Student: A loop of this site presents a cysteine, with a methionine right beside it. The target is a bacterial C_GCAxxG_C_C family protein: MESKIREAVDKKISGKYNCAQAVACSYADVVQSDEDALYNAAAAFGAGMGCMEGTCGAIVGAGIVLGLKYKDKARAMKALKQVLLAFKQRNGCTICKQLKGLETKKVVRECNDCVADAAEFLENVLTAE

The starting antibody Fv is: VH: DVQLQESGPSLVKPSQTLSLTCSVTGDSITSGSWSWIRKFPGNRLEYMGFVGRYGYTYYNPSLKSRISITRDTSKNQYYLDLNSVTTEDTATYYCANNQLDYWGQGTLVTVSA VL: DIVLTQSPATLSVTPGNSVSLSCRASQSVYQLLHWYQQKSHESPRLLIKYADNLESGIPSRFSGSGSGTDFTLSINSVETEDFGMYFCQQSLSSPYTFGGGTKLEIK

The predicted pose of the binder on its target:
């Protein structure tokens, strides 16, 4: 499958997509879904679910892709766990406020980099099948 | 212990390209994102853009297509090119990390015939 | 763009008195708001990050408060080295934006 990592980062940088939308919408063809449907499904998960307390939106976007790809809750959950653990191994945390530095007083991972990381780990899971 | 230093011309003629270099020491430029900011006469600060950890760039829409930010990882430097300058681009230019907690000393660039 | 509005534009104070500087954001920035001091011929100096976290090496007479849209920088017992420009800056979204500044000057 052709890599969508650059496309996801470009969507996020454009300002028209939050982190979750940027990841999810980039895989519309992979999951055979309408981009508008993915855009709306992912919309609520930006900025750590609007409050910084939630999981990084890029990881949530990967979860939406995996759910639509597998259409099986056990497979989708197992696959997303792989993405989340790889993300945590690279970055040290997965929570929006921690990544943005609210707790450590230092940015842990910038949002565009989080999008790139989540897309990379999503593709690793998708191509291992 | 990150240190940043701007270098380049202090005078540029209208319609030319303003080109600046930022030299980074104490960290690799591939480990983070790196920004350009300018301060106009009258104390207005403008965030111009960044080059990111993976080489992706962001440019403030206010600069349209006039701006380019590039890097040379072998020299640990990144660069600002601002095309088609006018006297309104006269400002002090700063390089900084993208978190804006490490700044260069700034370099005044005057755009004048 | 997220607009940051600082007030007052100029604040005149006698050393030893206390002051408060205001920054209002056009939309919530949570606590992703930072304060800088800039003296003549110097680079901006980070004073406070994440609304209320005092940067290492900054005197304890500086403090910050607020979240969402309304933020305050306070200086207790202003000293002569405190005169200069003060800027707020948001890091929620690109482009990062700065307030128009407050000039703190001797009365």
């Amino acid at each position: 499958m052709e890599s969508k990592i650059r496309e996801a980062v470009d969507k996020k940088i454009s300002g028209k997509y939050n982190c979750a939308q940027a990841v999810a919408c980039s895989y519309a063809d992979v999951v055979q879904s309408d981009e508008d449907a993915l855009y709306n499904a992912a919309a609520a998960f930006g900025a750590g679910m609007g409050c910084m307390e939630g999981t990084c939106g890029a990881i949530v976007g990967a979860g939406i892709v995996l759910g639509l790809k597998y259409k099986d809750k056990a497979r989708a959950m197992k696959a997303l766990k792989q993405v989340l653990l790889a993300f945590k191994q690279r970055n040290g945390c997965t929570i929006c406020k921690q990544l943005k530095g609210l707790e450590t007083k230092k940015v842990v991972r910038e949002c565009n980099d989080c999008v790139a990381d989540a897309a990379e780990f999503l593709e690793n899971v998708l191509t291992a099948e | 212990d990150v240190q940043l230093q701007e270098s380049g011309p202090s005078l540029v003629k209208p319609s030319q390209t303003l080109s600046l270099t930022c030299s980074v020491t104490g960290d690799s430029i591939t480990s983070g994102s790196w920004s350009w900011i300018r301060k106009f006469p009258g104390n207005r600060l403008e965030y111009m853009g960044f080059v990111g950890r993976y080489g992706y760039t962001y440019y403030n829409p206010s600069l349209k297509s006039r701006i380019s930010i590039t890097r040379d990882t072998s020299k640990n430097q990144y660069y600002l090119d601002l095309n088609s300058v006018t006297t309104e681009d006269t400002a002090t230019y700063y390089c900084a990390n993208n978190q804006l907690d490490y700044w260069g000393q700034g370099t005044l660039v005057t755009v004048s015939a | 763009d997220i607009v940051l509005t600082q007030s007052p534009a100029t604040l005149s104070v006698t050393p030893g008195n206390s002051v408060s500087l205001s920054c209002r954001a056009s939309q919530s920035v949570y606590q992703l708001l930072h304060w800088y001091q800039q003296k003549s011929h110097e680079s901006p100096r980070l004073l406070i990050k994440y609304a209320d976290n005092l940067e290492s090496g900054i005197p304890s007479r500086f403090s910050g408060s607020g979240s969402g849209t309304d933020f305050t920088l306070s200086i207790n017992s202003v000293e002569t080295e405190d005169f200069g420009m003060y800027f707020c800056q948001q890091s929620l979204s690109s482009p990062y934006t700065f307030g128009g500044g407050t000039k703190l000057e001797i009365k």

How do they meet?

Tutor: All structures and binding outcomes here are computed predictions, not measurements. Numbering runs sequentially along each chain; H: and L: mark the antibody's heavy and light chains, and target residues have no prefix. The light chain covers C51, M52 and the loop from K100 to K105. The heavy chain reaches V107, R109, E110 and helical residues including I13, D113 and D117.

Student: What comes of H:Q99S with L:Y30V?

Tutor: A large predicted loss. In the parent sequence, the best design so far, H:Q99 in CDR-H3 hydrogen-bonds to E110 and rests against V107. L:Y30 in CDR-L1 covers C51 and M52 and bonds to the G50 backbone. The shorter replacements may not reach, but the variant has no reliable pose to inspect.

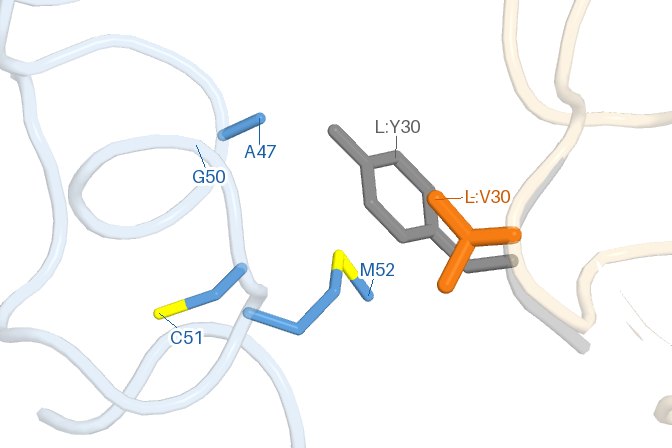
L:Y30V on the parent's pose near G50, C51 and M52, with the old side chain gray, the new one orange and the target blue. Only one of the repeated predictions is pictured each time, with dashes for its possible hydrogen bonds; the text follows the consensus of the predictions, so the two can differ.

Student: And L:Y50D with L:N53F, in CDR-L2?

Tutor: The predicted loss is again large, with no dependable pose. L:Y50 normally bonds to the K100 backbone and lies across G101, L102 and K105, while L:N53 touches K105. Aspartate probably cannot replace that broad ring, though either mutation could be responsible.

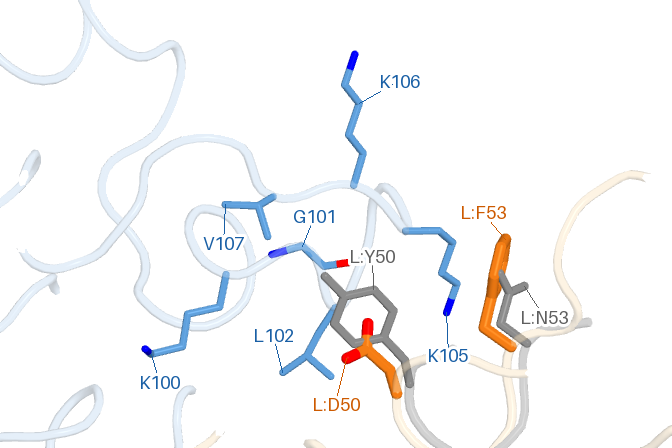
L:Y50D and L:N53F on the parent's pose, near K100, G101, L102 and K105.

Student: What about H:Y58Q with L:Y30R?

Tutor: This step also brings a large predicted loss, and the placement is uncertain. It removes two rings from nonpolar partners: H:Y58 in CDR-H2 from I13, and L:Y30 from C51 and M52. Polar replacements may suit those surfaces less well.

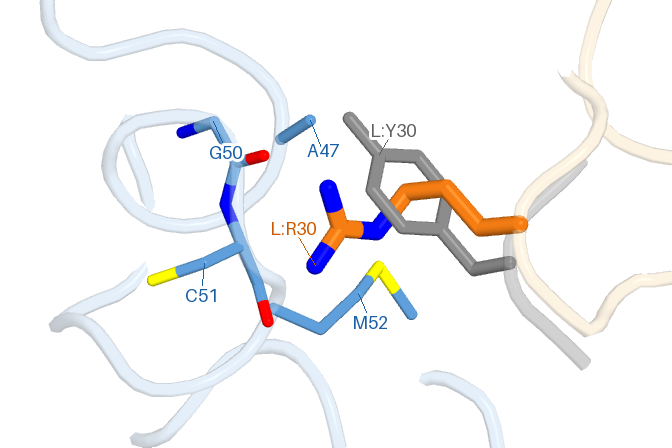
L:Y30R on the parent's pose, beside G50, C51 and M52.

Student: How does L:S94E fare?

Tutor: It gives a predicted gain and joins the parent sequence. The CDR-L3 serine has no consistent contact, whereas the longer glutamate hydrogen-bonds to N112, which likely explains the benefit.

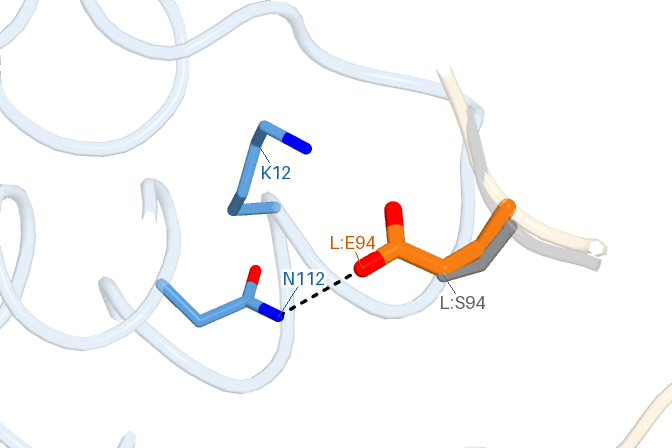
L:S94E with K12 and N112.

Student: Suppose L:Y30R is paired with H:Y58F?

Tutor: The result is a predicted loss. Phenylalanine still meets I13, and arginine keeps the contacts with G50, C51 and M52. Elsewhere, however, H:Y54 loses its packing against D113, and L:L32 leaves M52. Keeping the same local partners may still disturb the wider fit.

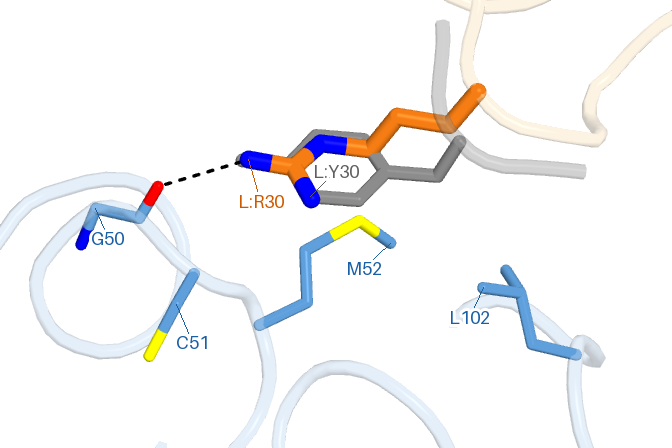
L:Y30R with G50, C51, M52 and L102.

Student: What do H:Y54T and H:Y56K do in CDR-H2?

Tutor: They produce a large predicted loss, without a trustworthy pose. The parent's H:Y54 hydrogen-bonds to R109 and D117 and packs against D113 and A116; H:Y56 lies on R6 and V9. Threonine is probably too short, and lysine puts a positive charge near R6.

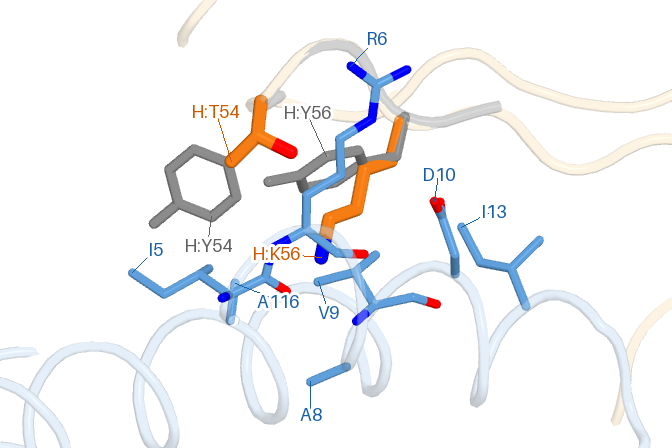
H:Y54T and H:Y56K on the parent's pose, near R6, V9 and A116.

Student: And H:G32N with L:Y30F?

Tutor: A predicted gain, so both carry forward. In CDR-H1, asparagine grazes E110 where glycine had no steady partner. Phenylalanine gives up the G50 bond but still covers C51 and M52, suggesting that this tyrosine's hydroxyl is dispensable. Neither mutation can be credited separately.

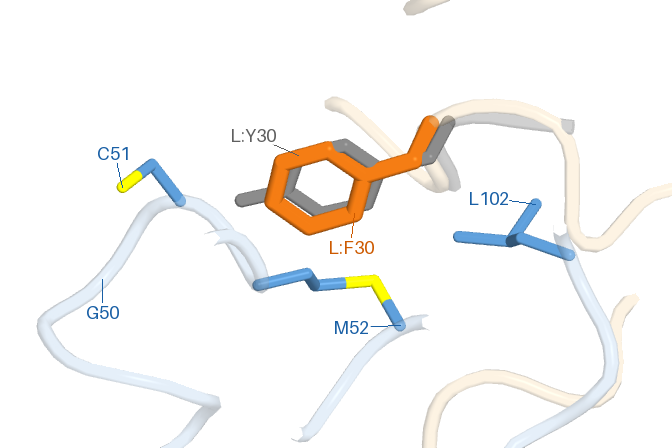
L:Y30F with G50, C51, M52 and L102.

Student: What happens with H:S33T and H:Y54W?

Tutor: Together they give a predicted loss. Threonine loses the hydrogen bond that H:S33, in CDR-H1, makes to E110. Tryptophan packs against I5 and A116 but lacks the bonds to R109 and D117, and H:Y56 shifts from R6 toward N112 and D113. The new contacts apparently fail to compensate.

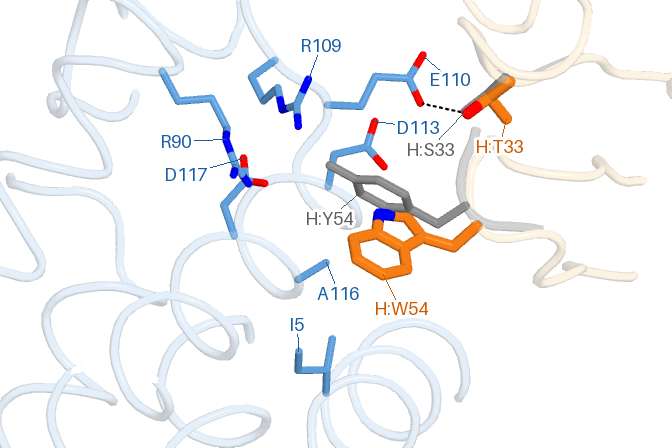
H:Y54W and H:S33T with I5, R109, E110, A116 and D117.

Student: How about H:N32Y with H:Y58W?

Tutor: The predicted loss is large. Tyrosine only brushes K106 and E110, while tryptophan keeps I13 and adds a bond to its backbone. H:F50 and L:F30 gain contacts too, but H:Y54 loses A116 and D117, and L:K49 stops packing against K105. The added bulk may displace more valuable interactions.

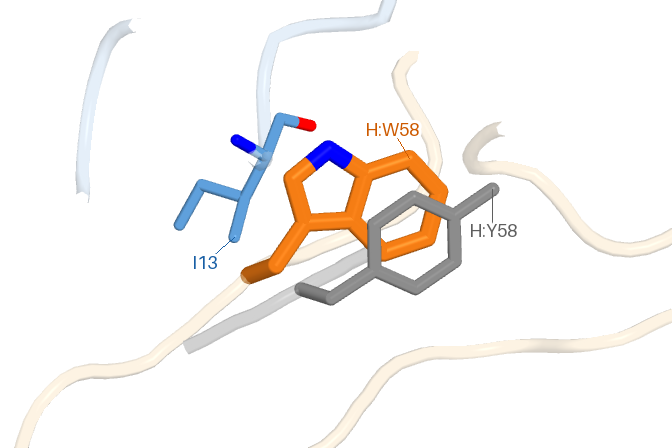
H:Y58W beside I13.

Student: What does H:Q99I do alone?

Tutor: It brings a predicted loss. Isoleucine touches V107 and E110 but cannot hydrogen-bond to the carboxylate, and H:S33 loses its E110 bond as well. Although H:Y56 gains contacts with N112 and D113, E110 seems to need a polar partner here.

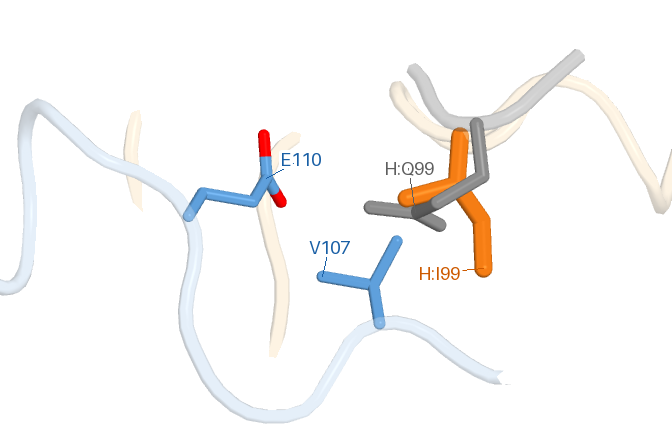
H:Q99I with V107 and E110.

Student: And H:Y54F?

Tutor: Removing just that hydroxyl causes a large predicted loss. The bonds to R109 and D117 vanish, and the ring makes only glancing contact with R109 and D113. The hydroxyl probably holds the ring in place, consistent with the steps involving threonine and tryptophan here.

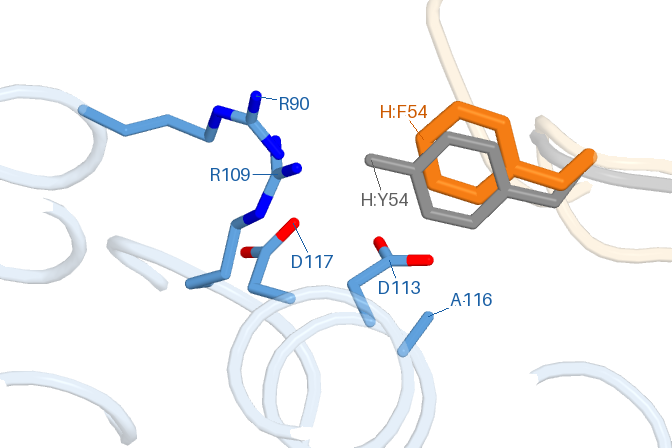
H:Y54F with R109, D113, A116 and D117.

Student: What about its neighbor, with H:R53S?

Tutor: That step is a predicted loss. Arginine sits near the like-charged R109, but it also packs against D113 and forms a salt bridge with it. Serine offers only a hydrogen bond to D113, so the bridge and packing seem to outweigh any repulsion.

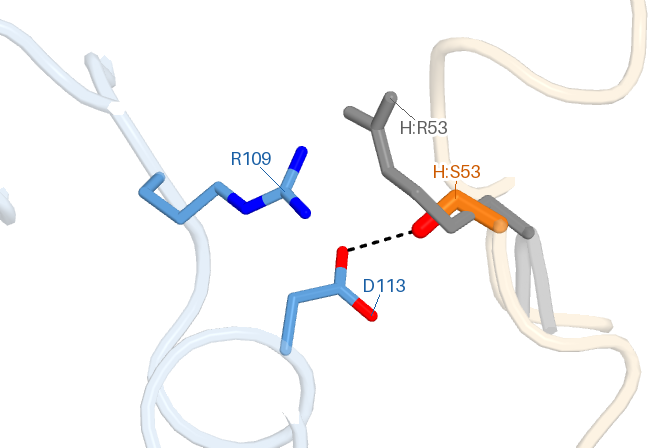
H:R53S with R109 and D113.

Student: How do H:S33G and L:N53S turn out?

Tutor: The pair yields a predicted gain and enters the parent sequence. Glycine forfeits the E110 bond, while serine keeps touching K105. Meanwhile L:D52 forms a salt bridge with K105, H:N98 packs against E110, and H:Y54 against D117. Smaller side chains may let their neighbors settle closer.

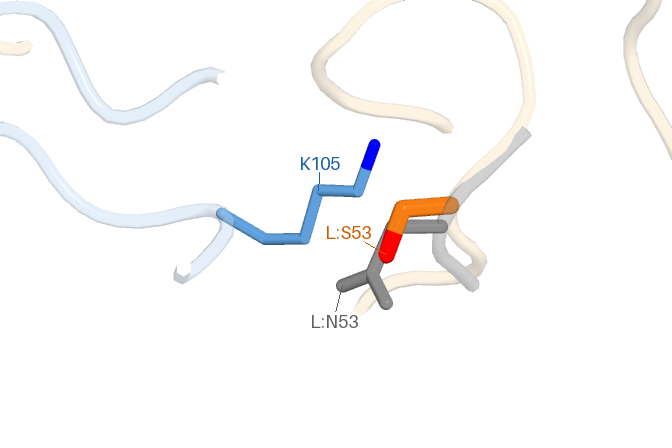
L:N53S beside K105.

Student: And H:F50L with L:L92I?

Tutor: Here too there is a predicted gain, and both are kept. In CDR-H2, leucine drops phenylalanine's faint contact with N112. In CDR-L3, isoleucine packs against K100, which leucine only skimmed. A closer fit to lysine's hydrocarbon stem may help, though the two effects cannot be separated.

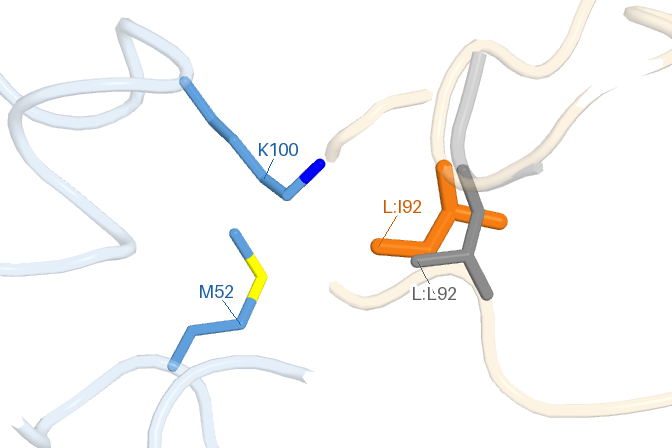
L:L92I with M52 and K100.

Student: Which design is best overall?

Tutor: This one, a large predicted gain over the start with a confidently modelled interface, carrying H:G32N, H:S33G, H:F50L, L:Y30F, L:N53S, L:L92I and L:S94E: VH: DVQLQESGPSLVKPSQTLSLTCSVTGDSITSNGWSWIRKFPGNRLEYMGLVGRYGYTYYNPSLKSRISITRDTSKNQYYLDLNSVTTEDTATYYCANNQLDYWGQGTLVTVSA VL: DIVLTQSPATLSVTPGNSVSLSCRASQSVFQLLHWYQQKSHESPRLLIKYADSLESGIPSRFSGSGSGTDFTLSINSVETEDFGMYFCQQSISEPYTFGGGTKLEIK

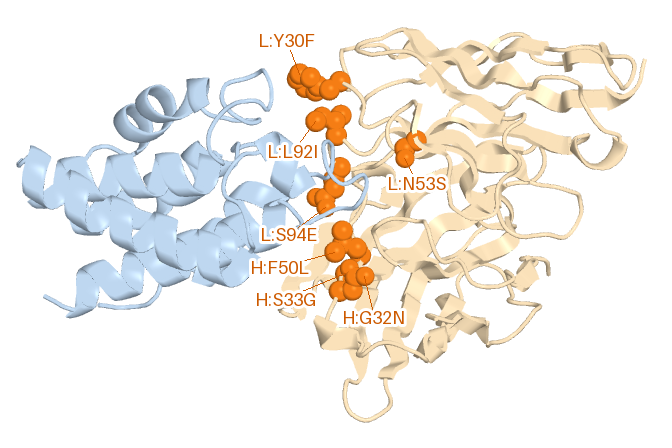
The final complex, with the target pale blue, the binder pale orange and side chains that differ from the start as orange spheres.

Student: So what does this target want from a binder?

Tutor: Single mutations give the clearest lessons. The predictions favor tyrosine at H:54 bonding to R109 and D117, arginine at H:53 for D113, glutamine at H:99 for E110, and glutamate at L:94 for N112.

Paired steps give softer support for tyrosines at H:56 against R6 and V9, H:58 against I13, and L:50 along the K100 loop. They also suggest phenylalanine at L:30 over C51 and M52, isoleucine at L:92 against K100, and small residues at H:33 and L:53, with L:D52 pairing with K105.

The predictions argue against removing the H:Y54 hydroxyl, giving E110 a nonpolar partner at H:99, trading contact rings for short or charged side chains, and enlarging H:Y54 or H:Y58 to tryptophan.